The nanobody covers a patch of strands and loops on archaeal NirD, the small subunit of nitrite reductase, where histidines and acidic residues lie among hydrophobic side chains. All structures and outcomes here are computed, and none has been confirmed by experiment.

Target: MVFIEVCSRYEIDKDSSKFININNKELALFNIDNEFFAVDNTCPHQGGSLSEGEIHQEEVTCPLHCWMFNIKSGQCLNIPSIKVKTYKIKVENEKILVDL

Starting nanobody: EVQLVESGGGLVQPGGSLRLSCAASGVTSSNGSMGWFRQAPGKGREFVATHMRLGDIGRTNYADSVKGRFTISRDNAGNSVYLQMNSLRAEDTAVYYCLFLDLFPDPDADHPDYWGQGTQVTVSS

Here is the predicted structure of the unmutated complex.
Amino acid sequence: MVFIEVCSRYEIDKDSSKFININNKELALFNIDNEFFAVDNTCPHQGGSLSEGEIHQEEVTCPLHCWMFNIKSGQCLNIPSIKVKTYKIKVENEKILVDL
Amino acid sequence: EVQLVESGGGLVQPGGSLRLSCAASGVTSSNGSMGWFRQAPGKGREFVATHMRLGDIGRTNYADSVKGRFTISRDNAGNSVYLQMNSLRAEDTAVYYCLFLDLFPDPDADHPDYWGQGTQVTVSS
């Protein structure tokens, strides 16, 4: 388990997301009601960017074909057998760290 | 064979309203997502709104650019979707496409998504 600093918590507004590319991994980082979550950025359907998706409550809609994912669990709501990988996060000294 | 037919587009002045309809045929289940995308000349297709149904539970989402002005709804049978567009602006001018996503597609299927032919919305003085 190795946590890597990816950004300041202030770089992601409440109910917003940020694209992170670190160590050859593309992540979508979310601030949901001041709690932070990270998932793989690439929608498994056809490569849409989840960090560019529309957020509603705890869900993000991929901008290409409207696949919806629960941000906390990574589960696709459209096809429940599909999931994007989620990553552990912690906040230390106002920095966001991700366990890749 | 799923087919989608959009209707309700037209020419409207800024501040006006339009209601788009999309009827799906060949759909065997009320479950799944129906939604709207739009494409302005010279631009890529962009998300507008979606309604996902799973049993009695529905989910909606909207692009930030249309929140508060557009409302998506779906009939009780789940095979028609509507987009009420209020407070229209020139930047809403586009061809609007209906989308249907099959909720439980065959894992080997080439595409779980079906698109209509589009309906033109023009917002102009």

Numbering is sequential along each chain, rather than by an antibody scheme. Every substitution is made in the binder and compared with the baseline, the best design so far.

## Round 1

Problem: Does His111 to Tyr, in CDR3, leave predicted binding intact?

Solution: Yes, and it improves it. The histidine has no steady contact, whereas tyrosine lies against target Trp67, Ile79 and Ile82 and hydrogen-bonds through its backbone to target His45. Its larger ring probably suits this hydrophobic patch. Binder Asp113 also gains a hydrogen bond to His45. Tyr111 is kept.

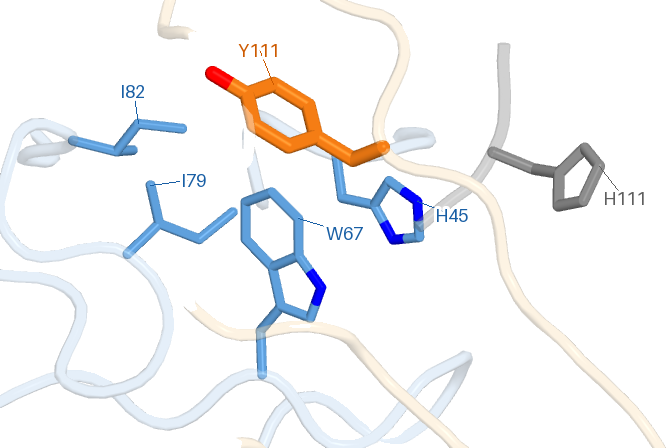
His111 (gray) to Tyr (orange), with target His45, Trp67, Ile79 and Ile82 (blue). Only one of the repeated predictions is pictured each time, with dashes for its possible hydrogen bonds; the discussion ignores those that don't recur across predictions.

## Round 2

Problem: How does Ser33 to Ala, in CDR1, affect predicted binding?

Solution: It impairs it severely. Alanine lacks the hydroxyl that hydrogen-bonds to target Asn78, and no reliable complex emerges. This baseline appears to depend on that link.

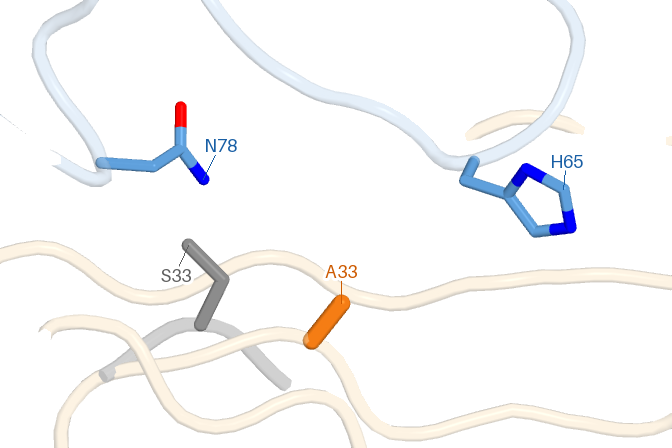
Ser33 to Ala, with target His65 and Asn78.

## Round 3

Problem: Up, down or flat: predicted binding after Met52 to Thr, in CDR2?

Solution: Far down. Methionine rests against target Leu77 and Asn78, while the variant cannot be placed with confidence. Short, branched threonine probably lacks the reach.

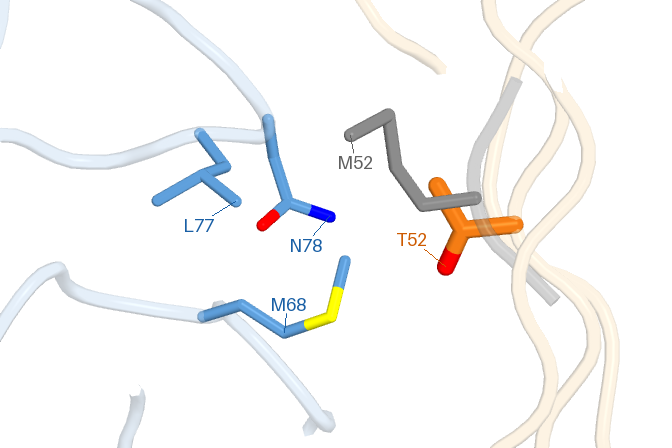
Met52 to Thr, with target Met68, Leu77 and Asn78.

## Round 4

Problem: Is Tyr111 to Val a predicted upgrade?

Solution: No, it is a downgrade. Valine still meets target Trp67 and Ile79, but loses Ile82 and the backbone bond to His45. It seems too small to span the patch.

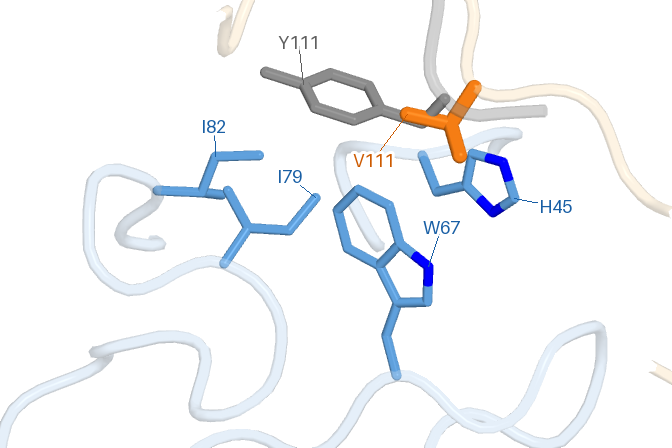
Tyr111 to Val, with target His45, Trp67, Ile79 and Ile82.

## Round 5

Problem: Is the Tyr111 to Asn variant predicted to outperform the baseline?

Solution: No, it underperforms badly, with no dependable pose. A small polar amide is probably a poor replacement for a ring against target Trp67, Ile79 and Ile82.

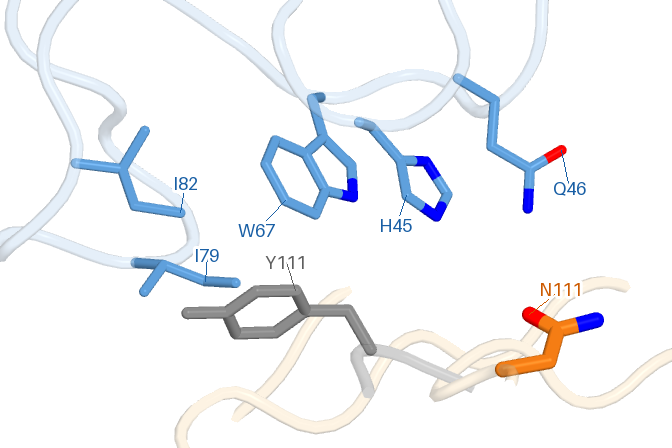
Tyr111 to Asn, laid onto the baseline pose, with target Trp67, Ile79 and Ile82.

## Round 6

Problem: Does predicted binding survive Tyr111 to Gly?

Solution: No, it is greatly impaired, and the pose becomes uncertain. Glycine offers the target's hydrophobic patch no side chain and may also loosen CDR3.

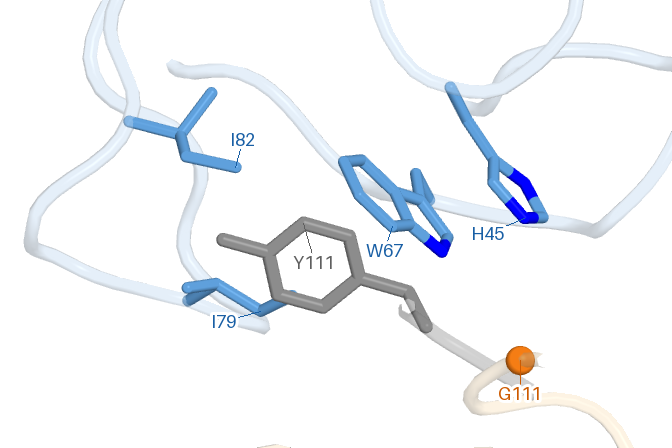
Tyr111 to Gly, laid onto the baseline pose, with target Trp67, Ile79 and Ile82.

## Round 7

Problem: What is the predicted effect of Leu99 to Thr together with Leu101 to Ile, in CDR3?

Solution: Much weaker binding. The leucines touch target His65 and Cys66 respectively, and the variant has no convincing placement. Side chains that branch nearer the backbone may fit poorly, but neither substitution can be singled out.

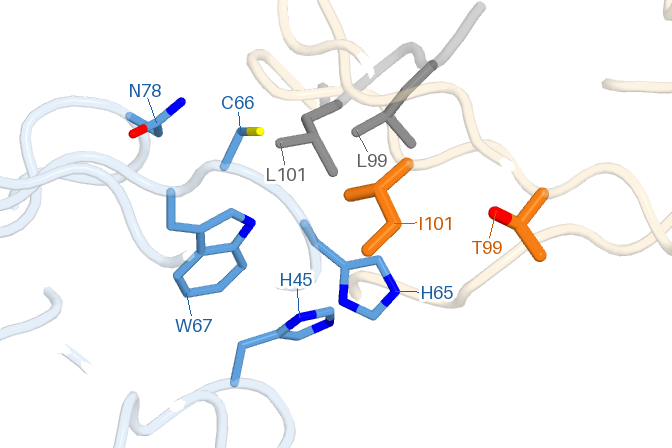
Leu99 to Thr and Leu101 to Ile, with target His65, Cys66 and Trp67.

## Round 8

Problem: Does predicted binding rise, fall or stay flat after Pro107 to Ala, in CDR3?

Solution: It rises. Neither residue touches the target steadily, and binder Asp113 loses its bond to target His45, so the contacts do not explain the gain. Removing proline may let the loop settle differently. Ala107 is kept.

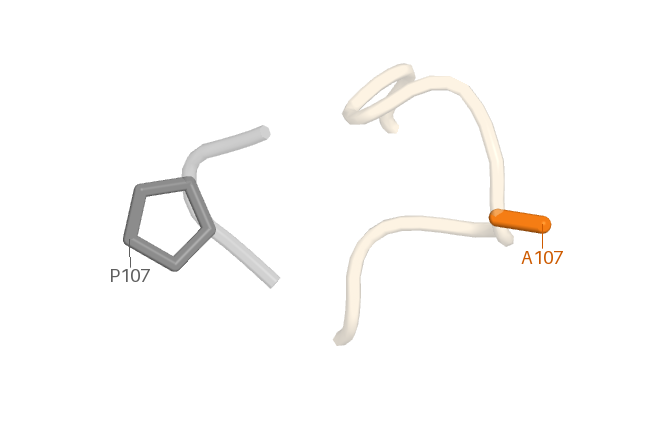
Pro107 to Ala, with the old binder laid onto the new pose and no target residue close enough to draw.

## Round 9

Problem: Is Leu103 to Ser, in CDR3, a predicted upgrade?

Solution: Yes, it is an upgrade. Leucine leans on target Asn78, whereas serine hydrogen-bonds to its backbone, and binder Pro105 now meets target Ile79. A small polar residue may sit more comfortably beside this loop. Ser103 is kept.

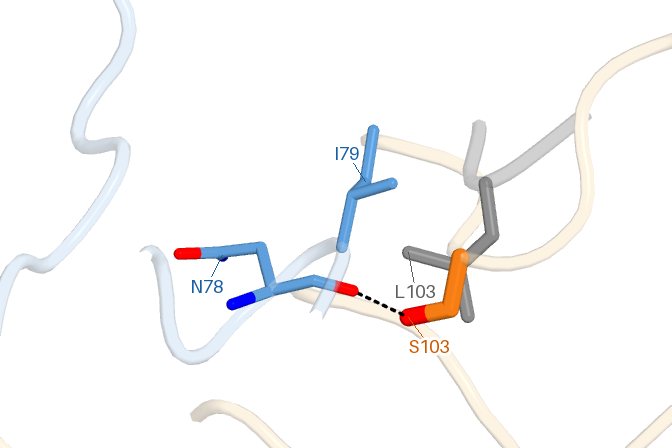
Leu103 to Ser, with target Asn78 and Ile79.

## Round 10

Problem: Is the Pro105 to Val variant, changed in CDR3, expected to outperform the baseline?

Solution: No, they perform alike. Valine only grazes target Ile79, where proline rests, and binder Ser103 loses its bond to target Asn78. Neither contact seems essential, and Pro105 stays.

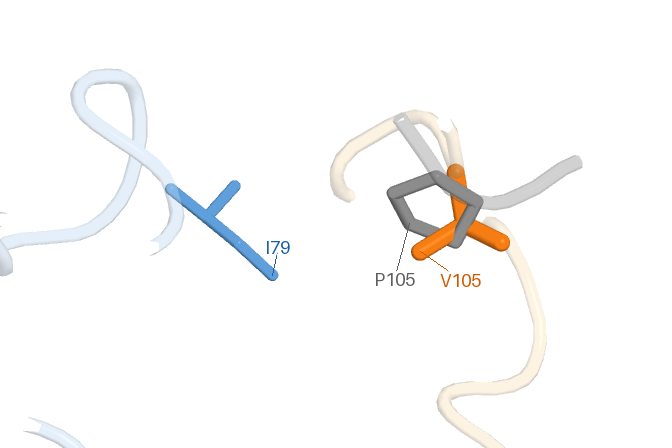
Pro105 to Val, with target Ile79.

## Round 11

Problem: On the present baseline, does Ser33 to Ala leave predicted binding intact?

Solution: Yes, essentially untouched. The hydrogen bond to target Asn78 dwindles to a faint contact, and binder Pro105 leaves target Ile79. Unlike in round 2, the binder has Ala107 and Ser103, and the latter's own bond to Asn78 may compensate. With nothing gained, Ser33 stays.

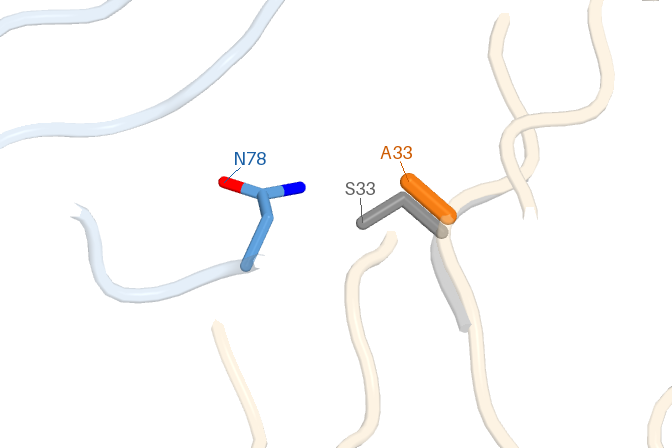
Ser33 to Ala, with target Asn78.

## Round 12

Problem: How do Ser103 to Ile and Asp113 to Leu, both in CDR3, jointly affect predicted binding?

Solution: They impair it severely, leaving no trustworthy pose. These hydrophobic side chains cannot make the old hydrogen bonds, from Ser103 to target Asn78 and from Asp113 to target His65. Either substitution, or both, may be responsible.

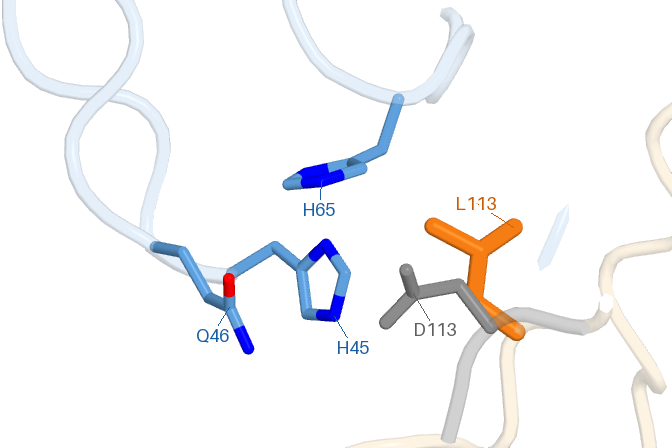
Asp113 to Leu, with target His45, Gln46 and His65.

## Round 13

Problem: Up, down or flat: predicted binding after Leu101 to Phe with Tyr111 to Asp?

Solution: Far down, with no reliable complex. Leu101 lightly brushes the target around His65 and Trp67, where a ring might crowd it, while aspartate brings charge to the hydrophobic patch that tyrosine covers. Their effects cannot be separated.

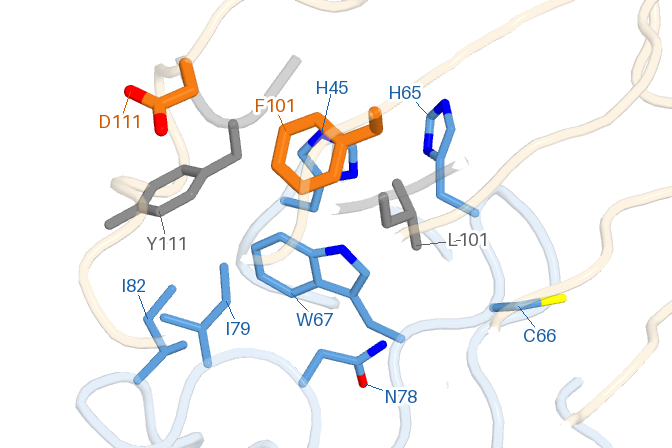
Leu101 to Phe and Tyr111 to Asp, with target His65, Trp67, Ile79 and Ile82.

## Round 14

Problem: Is Ser33 to Gln a predicted upgrade?

Solution: No, it is a downgrade. Glutamine keeps a hydrogen bond to target Asn78 and adds another to the backbone of Cys66. However, binder Leu54 leaves target Pro80, and binder Ser103 loses its bond to Asn78. The longer side chain may nudge neighbouring loops out of place.

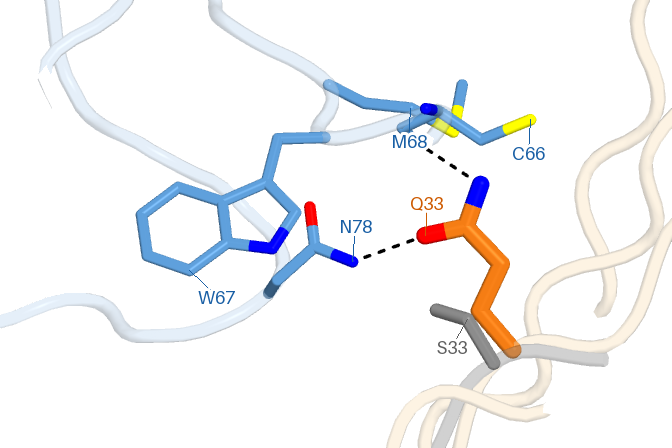
Ser33 to Gln, with target Cys66, Trp67, Met68 and Asn78.

## Round 15

Problem: With Phe104 to Tyr and Asp113 to Asn in CDR3, is the variant predicted to outperform the baseline?

Solution: Yes, it outperforms. Asn113 retains aspartate's hydrogen bond to target His65 and adds bonds to His45 and Gln46, plausibly because an amide can both donate and accept. Neither residue at 104 has a steady contact, but the gain belongs to the pair, and both are kept.

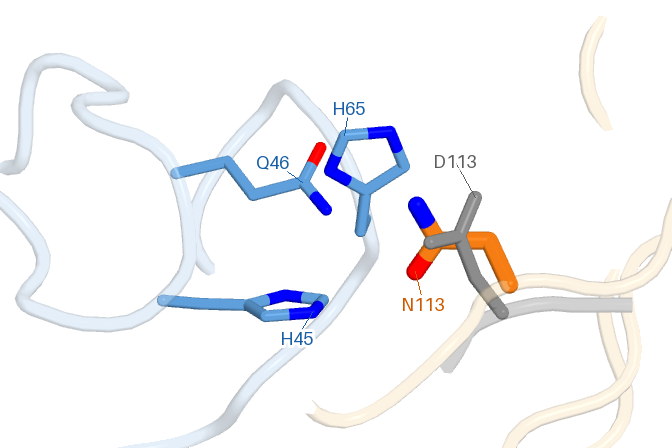
Asp113 to Asn, with target His45, Gln46 and His65.

## Round 16

Problem: Does Leu101 to Trp leave predicted binding intact?

Solution: No, it impairs it greatly. Leucine sits against target His65, and the variant finds no settled pose. The bulky indole probably needs more room than is available.

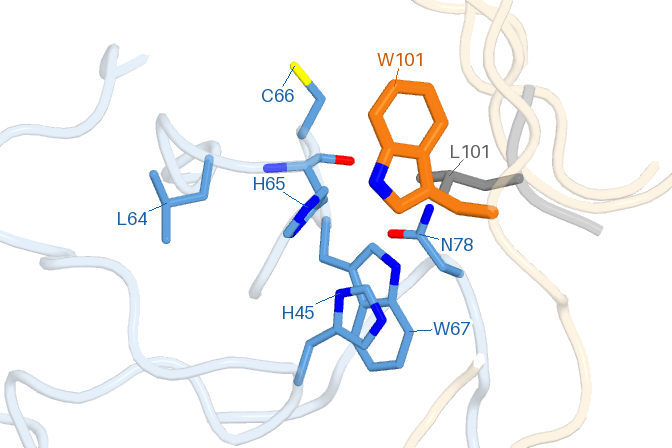
Leu101 to Trp, with target His65, Cys66 and Trp67.

## Round 17

Problem: What does Leu99 to Tyr do to predicted binding?

Solution: It weakens it sharply. Leu99 also lies against target His65, and with tyrosine the placement is uncertain. A long, rigid ring may not fit here.

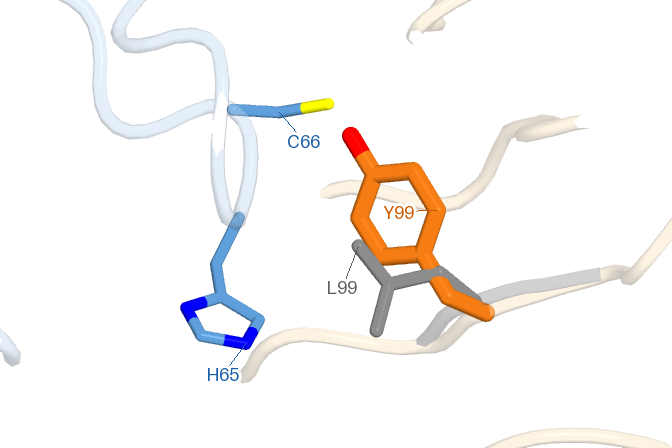
Leu99 to Tyr, laid onto the baseline pose, with target His65 and Cys66.

## The overall best design

The round 15 design carries Leu103 to Ser, Phe104 to Tyr, Pro107 to Ala, His111 to Tyr and Asp113 to Asn. It is predicted to bind far better than the start, with a confidently modelled interface.

Final nanobody: EVQLVESGGGLVQPGGSLRLSCAASGVTSSNGSMGWFRQAPGKGREFVATHMRLGDIGRTNYADSVKGRFTISRDNAGNSVYLQMNSLRAEDTAVYYCLFLDSYPDADADYPNYWGQGTQVTVSS

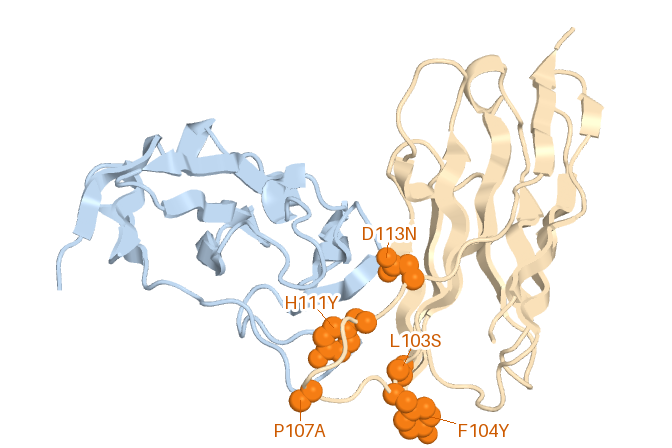
The final complex, with the target pale blue, the binder pale orange and side chains that differ from the start as orange spheres.

## What this target wants

The predictions favor tyrosine at binder position 111, covering target Trp67, Ile79 and Ile82, and Met52 reaching target Leu77 and Asn78. They favor leucines at 99 and 101 beside target His65, and a polar side chain at 113 facing target His45, Gln46 and His65, although asparagine succeeds there only as part of a pair.

Near target Asn78, small residues are favored at binder positions 33 and 103, even though the Ser103 hydrogen bond is not evident in the final model. Ala107 appears to help indirectly. Binder Phe37 and Phe47 against target Cys66, and Arg59 in a salt bridge with target Glu59, support the modelled interface but are never varied.

The predictions argue against shrinking binder residues 111 or 52, lengthening 33, placing large aromatics at 99 or 101, and making 103 and 113 hydrophobic together.